The target is a bacterial protein of the histidine phosphatase family, or possibly one domain of it. The site is an exposed strand and the surrounding loops and helices, where hydrophobic side chains lie among charged ones.

Target sequence: MDVRPVLSSAADSARDWILMKTIFLLRHAKSSWDDTSRDDHDRPLNQRGERAAALVGRFLQQEGLIPDLILCSSAKRTRETLTLVQAVLGDDHPALIEPDLYLAAADVLFDRLRKVGEDAASVMLIGHNPGLEDLATTLIAPKATALEDKLAAKFPTGGLAVIRLPGTRWRDLKRRSGSLELFVVPRDLV

Starting minibinder, 64 residues: MKKYELEIRDKNDPSRILARGKAKLPDFLKPGSEVTIVHNGKEYSVIAPDPEKTDTVIGYLKDN

Folding the sequences together gives this model.
């Protein structure tokens, strides 16, 4: 018989309170279409996107929302978003460029999160839609909140979702178990 | 996360150390693999260290 679904002691309850994982989903900022000869992977941010990425970085710093680890797609637009965000946040956290995150589907992203080491309580993914939007749906236990409605309507470039999940280990991460704590878009940050 | 002494070396002369710093790296990296990190706004290609064998990571500045 498994008695784990209902916590029966104060120690178990305290463990649940302090053993949360936090996932930041950041969609790259607005990119340029000025040079149609350039491969998609190499499309840079445009000026509006550069300003939006800097705004997101300032918001993260101001709110004390600092990830322990950043995993970033290899696309130029995600790498440029990372650079602009990191210019504000500093670089005491590891930030890795991973080619497998480029246009990755939600299942690939979810599996990657389950391989994060236990010395990080929070991870930011900088990536692309539809993978990021689908991943948010995969992670969130639906509660029909206004934030969930906003995210479902549009997860735009430069959008930032913060999702918290119960769990002791990344490898035990469960689908549909998290809560959407924050969802902001660059228009909100002007 | 383990802190390493980061040695930035010249990719054209790998025996030459151009700069030193510190970098945190997660433990999931496969030792010996080439990994791209972003540190202080710059991209480096590093050889993932074995955390049980060394406190030093070797990196090369990437030309972007």
């Amino acid at each position: 018989m498994d008695v784990r679904p209902v916590l029966s002691s104060a120690a178990d309850s305290a463990r649940d309170w302090i053993l949360m994982k936090t996932i930041f989903l950041l969609r790259h900022a607005k990119s340029s279409w000025d040079d149609t000869s350039r491969d998609d992977h190499d499309r840079p941010l445009n000026q509006r996107g550069e300003r939006a990425a800097a705004l997101v970085g300032r918001f993260l710093q101001q709110e004390g929302l600092i990830p322990d680890l950043i995993l970033c797609s290899s696309a130029k637009r995600t790498r440029e978003t990372l650079t602009l965000v990191q210019a504000v946040l500093g670089d005491d956290h590891p930030a890795l460029i991973e080619p497998d995150l480029y246009l990755a589907a939600a299942d690939v992203l979810f599996d990657r999160l389950r391989k994060v080491g236990e010395d990080a309580a929070s991870v930011m993914l900088i990536g692309h839609n539809p993978g990021l939007e689908d991943l948010a749906t995969t992670l969130i236990a639906p509660k029909a909140t206004a934030l969930e409605d906003k995210l479902a309507a549009k997860f735009p470039t430069g959008g930032l979702a913060v999702i918290r999940l119960p769990g002791t280990r990344w490898r035990d991460l469960k689908r549909r178990s998290g809560s959407l704590e924050l969802f902001v878009v660059p228009r909100d940050l002007v | 996360m383990k802190k390493y002494e980061l040695e930035i070396r010249d990719k054209n002369d790998p025996s030459r150390i151009l700069a030193r710093g510190k970098a945190k790296l997660p433990d999931f990296l496969k030792p010996g693999s080439e990994v791209t990190i972003v540190h202080n706004g710059k991209e480096y290609s590093v050889i993932a260290p074995d955390p049980e064998k060394t406190d030093t990571v070797i990196g090369y500045l990437k030309d972007n």

At the start, the binder's third strand pairs with the target through backbone hydrogen bonds, from Thr36 to target Ile97 and from Val38 to target Ala95. All structures and outcomes here are computed rather than measured, and real binding may differ. Each variant makes one replacement in the template, the best binder so far.

## Pro26Phe

Binder loop residue Pro26 rests against target Pro94. What does phenylalanine do here?

Prediction: Pro26Phe is expected to reduce affinity sharply. No reliable binding pose emerges, perhaps because the loop depends on proline's compact, rigid ring. The starting design remains the template.

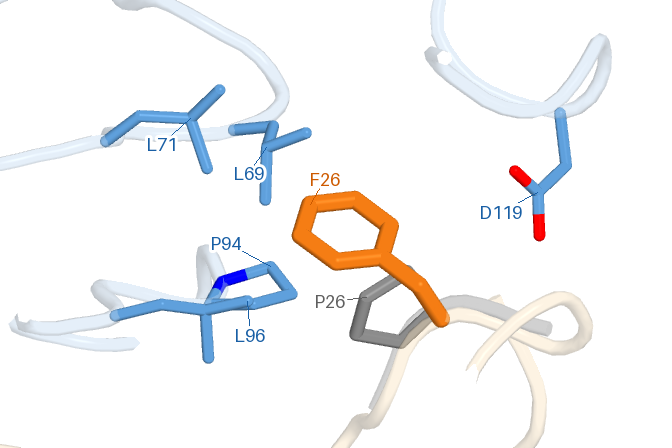
Pro26Phe laid onto the template's pose, with the old side chain gray, the new one orange, and target residues, including Leu69, Pro94 and Leu96, blue. These views use one predicted model apiece and draw its polar contacts as dashes; the discussion ignores those that don't recur across predictions.

## Leu29Val

In the same binder loop, Leu29 only grazes target Leu96. How does the shorter valine fare?

Prediction: The variant underperforms in silico, and its placement is uncertain. So faint a contact hardly explains this, though leucine may support the loop's shape.

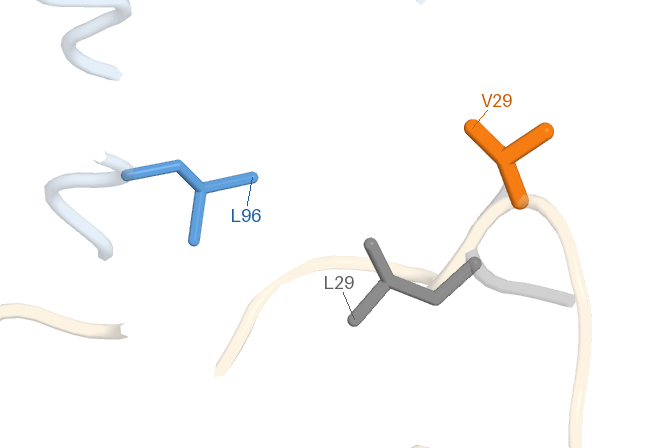
Leu29Val laid onto the template's pose, beside target Leu96.

## Glu43Leu

Glu43, on the binder's fourth strand, forms a salt bridge with target Arg79. What follows if it becomes leucine?

Prediction: This is computed to be unfavorable, with no well-defined complex. Leucine cannot pair with arginine's charge, which suggests that the salt bridge helps position the binder.

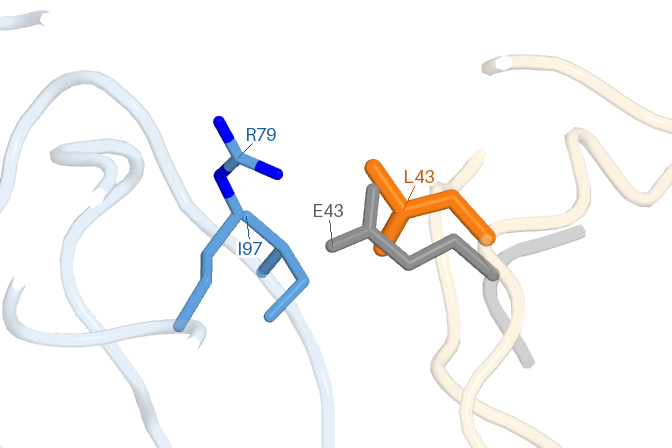
Glu43Leu with target Arg79 and Ile97.

## Leu25Val

Binder loop residue Leu25 makes marginal contact with target Pro94. Does a change to valine matter?

Prediction: It brings a large predicted loss and leaves the pose in doubt. The contacts offer little explanation; valine, branching close to the backbone, may distort the loop.

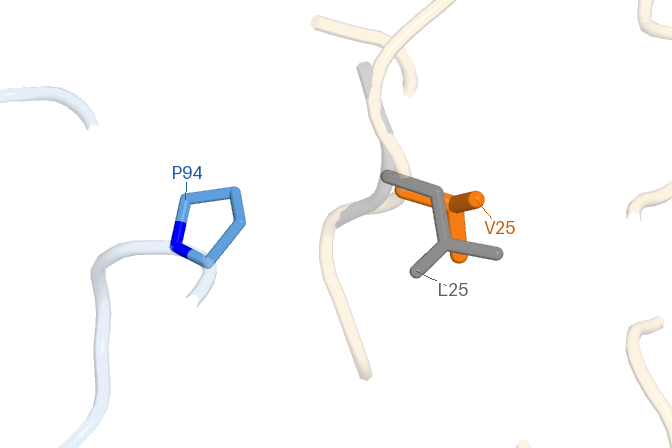
Leu25Val beside target Pro94.

## Met1Asn

The binder's N-terminal Met1 lies against target Leu69, Pro94, Asp119 and Ala120, and its backbone hydrogen-bonds to Asp119. What is the effect of asparagine?

Prediction: Met1Asn is inferior by the score, and the binder cannot be placed reliably. A short polar side chain probably covers this patch less well than methionine.

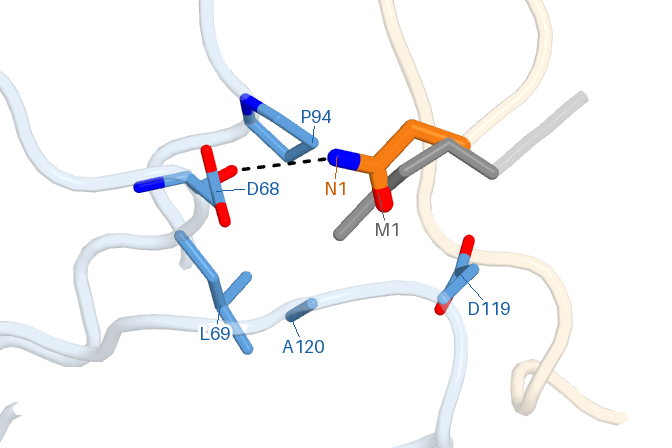
Met1Asn among target Leu69, Pro94, Asp119 and Ala120.

## Lys30Pro

Binder loop residue Lys30 has no consistent contact with the target. What happens with proline in its place?

Prediction: Affinity is expected to fall steeply, and no dependable pose is found. Lost contacts cannot account for this, but proline restricts the backbone and may force an unsuitable loop shape.

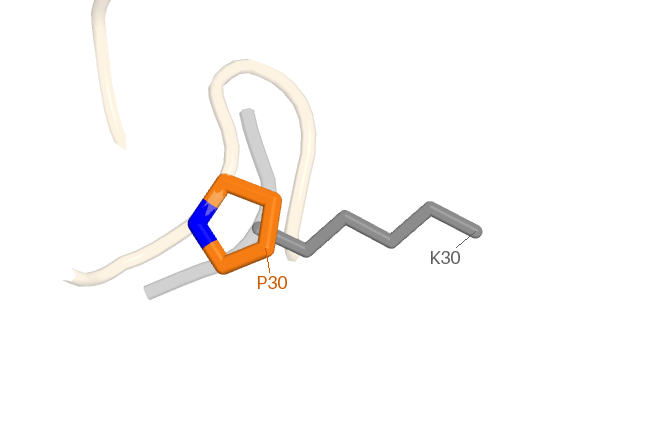
Lys30Pro, with no target residue near enough to draw.

## Phe28Glu

From the binder loop, Phe28 nestles against target Leu69, Leu96, Arg112 and Val116. How does glutamate compare with the aromatic ring?

Prediction: Phe28Glu outperforms the starting design in silico and becomes the template. Glu28 forms a salt bridge with target Arg112 and a hydrogen bond to the backbone of target Gly117, which apparently outweigh its closeness to the target's acidic Glu98. Binder Pro26, Asp27 and Val38 gain packing against target Leu69, Asp119 and Ala95, respectively, while binder Ile37 eases away from target Leu96.

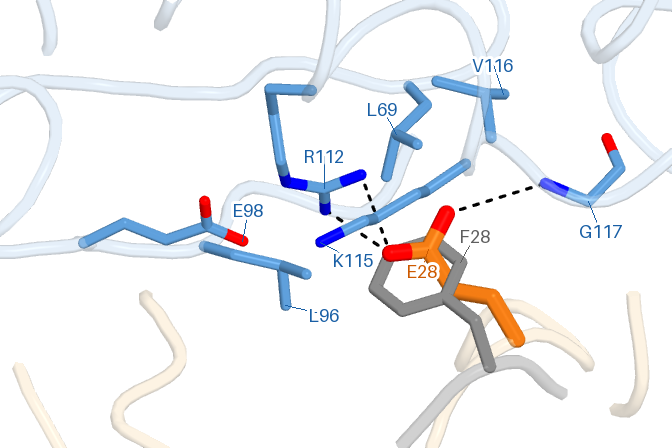
Phe28Glu with target Leu96, Glu98, Arg112, Val116 and Gly117.

## Glu28Asp

Binder Glu28 now links target Arg112 and the Gly117 backbone. What does aspartate, with the same charge and one carbon fewer, do?

Prediction: The replacement is computed to be strongly unfavorable, with no settled pose. Charge alone seems insufficient, and the shorter side chain may be unable to reach both partners.

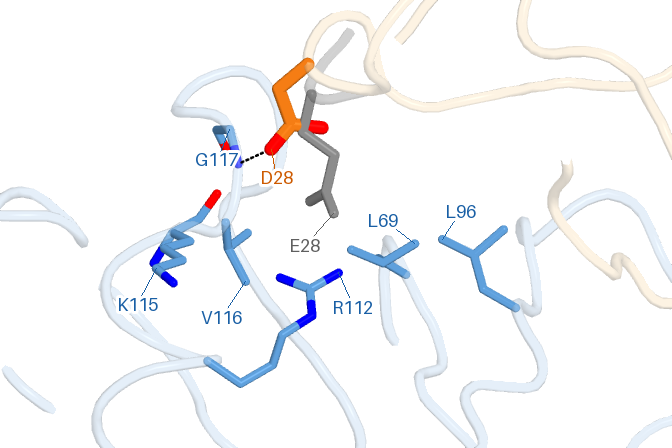
Glu28Asp near target Arg112, Lys115, Val116 and Gly117.

## Glu28Ser

Suppose binder Glu28, with its bonds to target Arg112 and Gly117 and its like charge near target Glu98, becomes a small, neutral serine. What then?

Prediction: This is a predicted loss, so Glu28 stays. Ser28 only brushes target Lys115 and Gly117. Binder Ile37 regains packing with target Leu96, and binder Val38 loses it with target Ala95. The missing salt bridge and hydrogen bond likely cost more than any relief from repulsion returns.

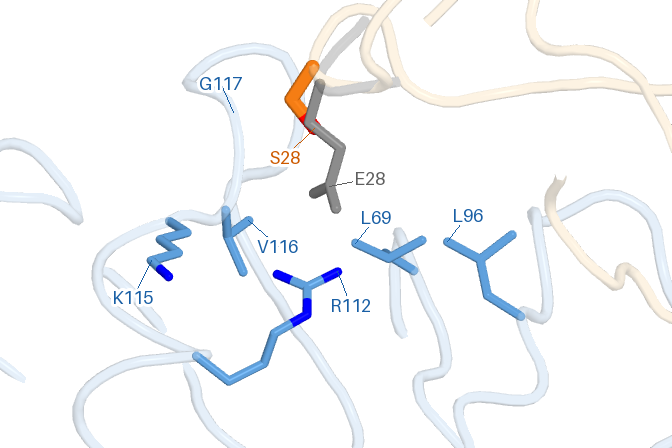
Glu28Ser with target Arg112, Lys115 and Gly117.

## Ile37Arg

On the binder's third strand, Ile37 lightly touches target Ala95 and Leu96. How does arginine fare?

Prediction: It is far inferior by the score, and the complex is poorly defined. A long, charged side chain beside these nonpolar residues may disturb the strand pairing on either side.

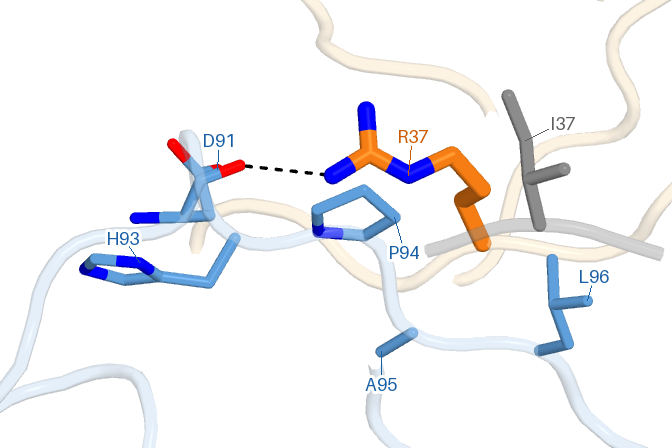
Ile37Arg with target Asp91, Pro94, Ala95 and Leu96.

## Asp27Arg

Binder loop residue Asp27 sits against target Asp119 and hydrogen-bonds to it through the backbone, bringing two negative charges together. What does reversing the charge with arginine do?

Prediction: Asp27Arg is expected to reduce affinity greatly. Arg27 scarcely contacts target Asp119 and forms no salt bridge, while binder Glu28 now lies near that acid. Binder Met1 loses packing with target Asp68 and Ala120, as does binder Pro26 with target Pro94. Arginine may be too bulky for this close approach.

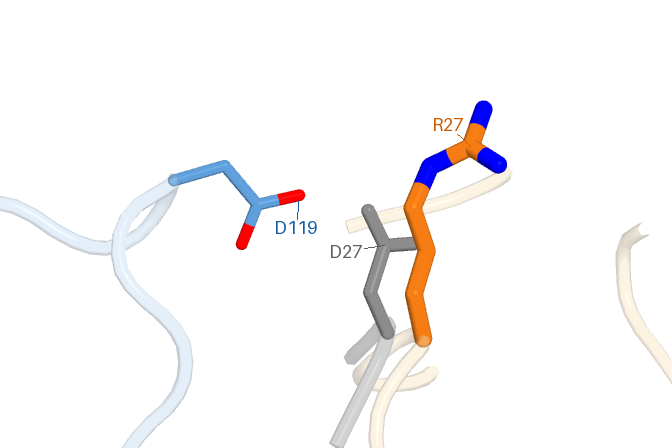
Asp27Arg beside target Asp119.

## Asp27Ser

The template still holds Asp27 against the like-charged target Asp119. What happens with serine?

Prediction: The result is a large predicted gain, and this variant becomes the template. Ser27 keeps the backbone hydrogen bond to target Asp119 and adds one from its side chain. Binder Glu28 gains packing with target Val116, although binder Pro26 loses it with target Pro94. A small hydroxyl group plausibly removes the repulsion without crowding the loop.

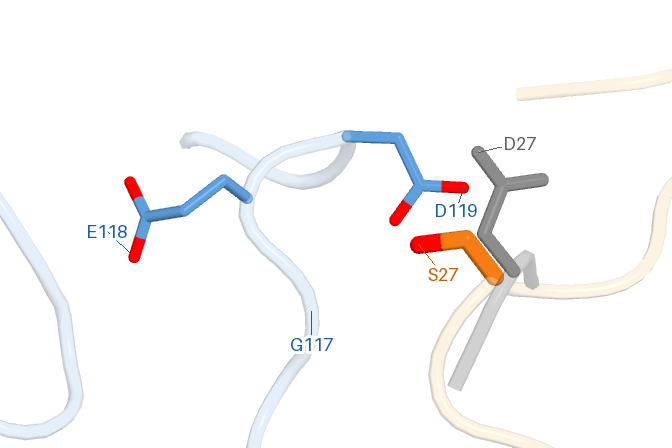
Asp27Ser with target Gly117, Glu118 and Asp119.

## Gly21Ser

Gly21, on the binder's second strand, makes no lasting target contact. Does serine change anything?

Prediction: Gly21Ser is superior by the score and is carried forward. Ser21 has no regular target contact either, and binder Glu43 loses packing with target Ile97, so the contacts do not explain the gain. Serine may steady the strand better than flexible glycine.

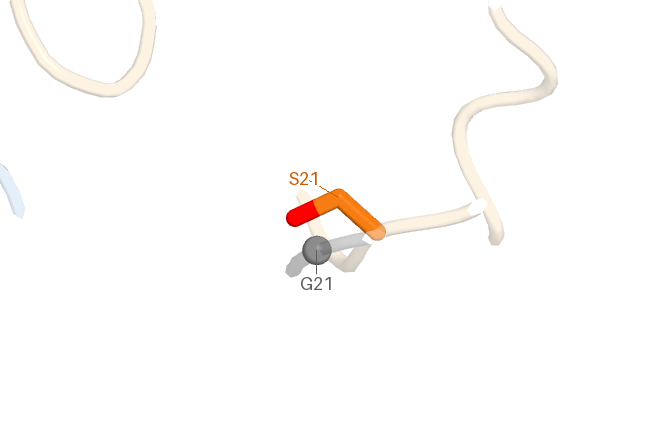
Gly21Ser, with no target residue within drawing range.

## Pro26Tyr

In this template, binder Pro26 lies against target Leu69, Pro94 and Leu96. What does tyrosine do on this hydrophobic patch?

Prediction: The variant underperforms badly in silico and has no trustworthy pose. As with phenylalanine, a large aromatic ring seems a poor substitute for proline's shape and backbone constraint.

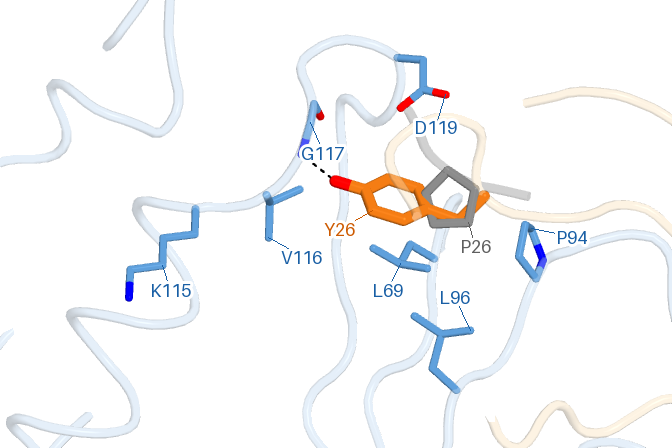
Pro26Tyr among target Leu69, Pro94, Leu96 and Val116.

## Met1Glu

Binder Met1 now contacts target Asp68, Pro94, Asp119 and Ala120. How does glutamate fare at this terminus?

Prediction: A large loss is predicted. Glu1 packs only against target Pro94, with a backbone hydrogen bond to target Asp119. New contacts from binder Lys24, Ser27 and Glu43 to target Asp92, Asp119 and Ile97, respectively, do not compensate. Together with Met1Asn, this suggests that methionine's nonpolar packing matters, and nearby target acids may further disfavor glutamate.

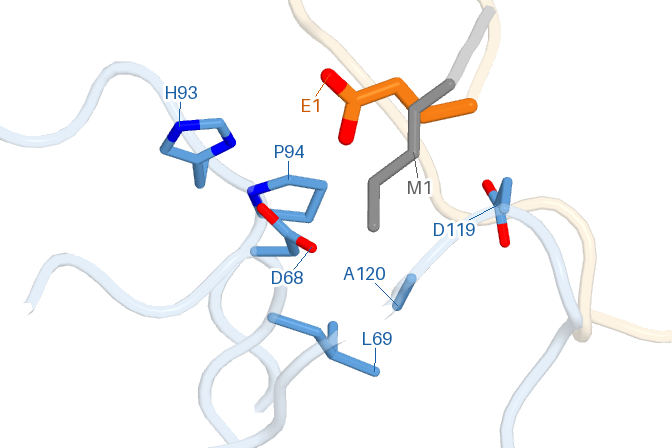
Met1Glu with target Asp68, Pro94, Asp119 and Ala120.

## Pro26Asn

Binder Pro26 still meets target Leu69, Pro94 and Leu96. What about asparagine, which is polar and much smaller than tyrosine?

Prediction: Pro26Asn is computed to be highly unfavorable, and the binding arrangement is unresolved. Bulk alone therefore cannot explain the losses here; proline's rigidity and nonpolar fit are likelier reasons.

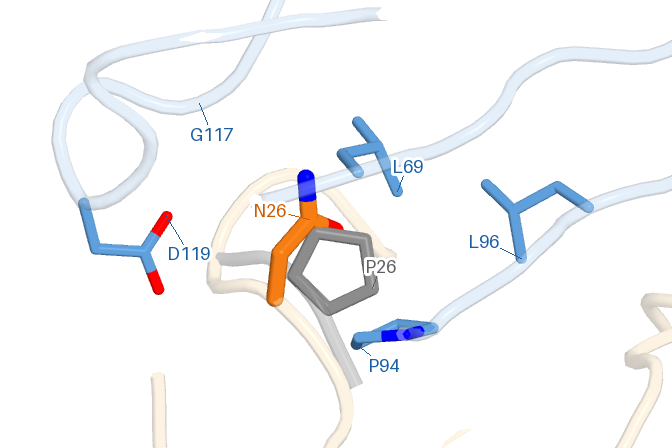
Pro26Asn near target Leu69, Pro94 and Leu96.

## Ala23Arg

Ala23, on the binder's second strand, has no persistent target contact. What follows from a long, positive arginine?

Prediction: Ala23Arg is expected to enhance affinity and joins the template. Arg23 forms a salt bridge with target Asp91 and hydrogen-bonds to the backbones of target Asp91 and His93. Reaching this acidic loop appears to outweigh the packing that binder Met1, Lys24 and Pro26 lose with target Asp68, Pro94 and Leu96, respectively.

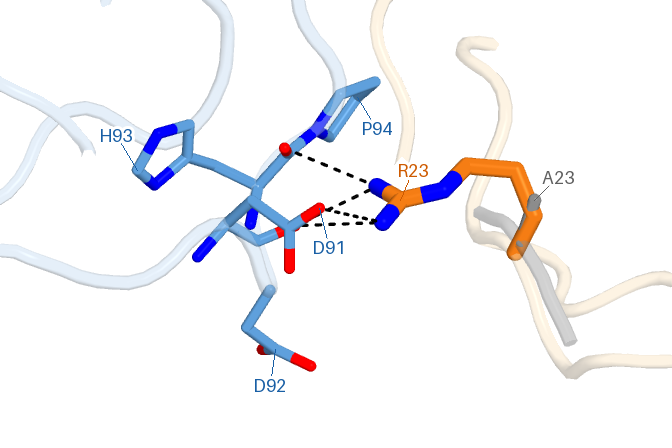
Ala23Arg with target Asp91, Asp92, His93 and Pro94.

## Asn64Gln

The binder's C-terminal Asn64 just reaches target Arg79. What does the longer glutamine do?

Prediction: The variant is essentially level with the template in silico, and Asn64 is retained. Gln64 makes the same glancing contact, so the extra length seems to add nothing.

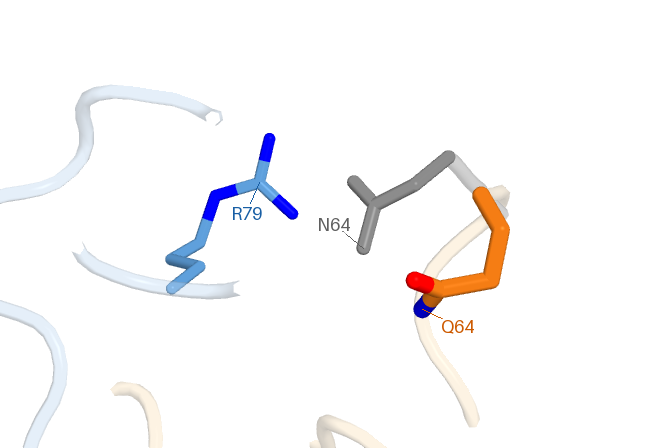
Asn64Gln beside target Arg79.

## What the target wants

The best design carries Gly21Ser, Ala23Arg, Asp27Ser and Phe28Glu. It far outperforms the start in silico, and its interface is predicted with confidence.

Final sequence: MKKYELEIRDKNDPSRILARSKRKLPSELKPGSEVTIVHNGKEYSVIAPDPEKTDTVIGYLKDN

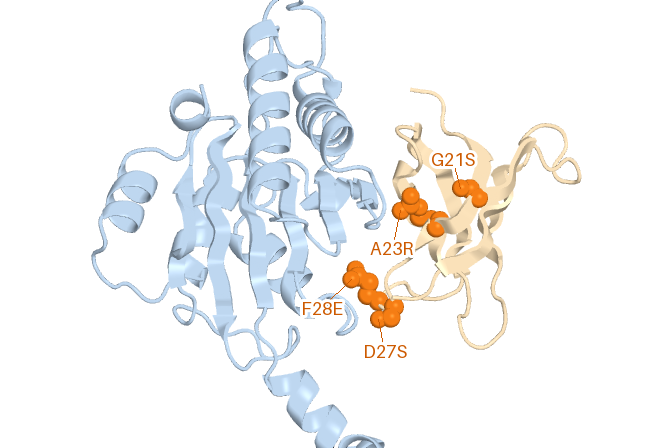
The whole final complex, with the target pale blue, the binder pale orange and the side chains that differ from the start as orange spheres.

The predictions favor a binder that pairs its backbone with target Ala95 and Ile97, here through Val38 and Thr36. Nonpolar packing comes from binder Pro26 against target Leu69 and Pro94, and from binder Met1 against target Pro94, Asp119 and Ala120.

Around this core, they favor polar side chains of suitable reach: binder Arg23 for target Asp91, a small hydrogen-bond donor at binder position 27 for target Asp119, and binder glutamates at 28 and 43 for target Arg112 and Arg79. Binder Lys24 adds a salt bridge with target Asp92, and away from the interface serine is preferred to glycine at binder position 21.

Within the binder, the predictions argue against replacing Pro26, making Met1 polar, shortening Glu28, making Glu43 nonpolar, or putting arginine at 27 or 37. They also favor keeping Leu25, Leu29 and Lys30, which touch the target little or not at all but may hold the binding loop in shape.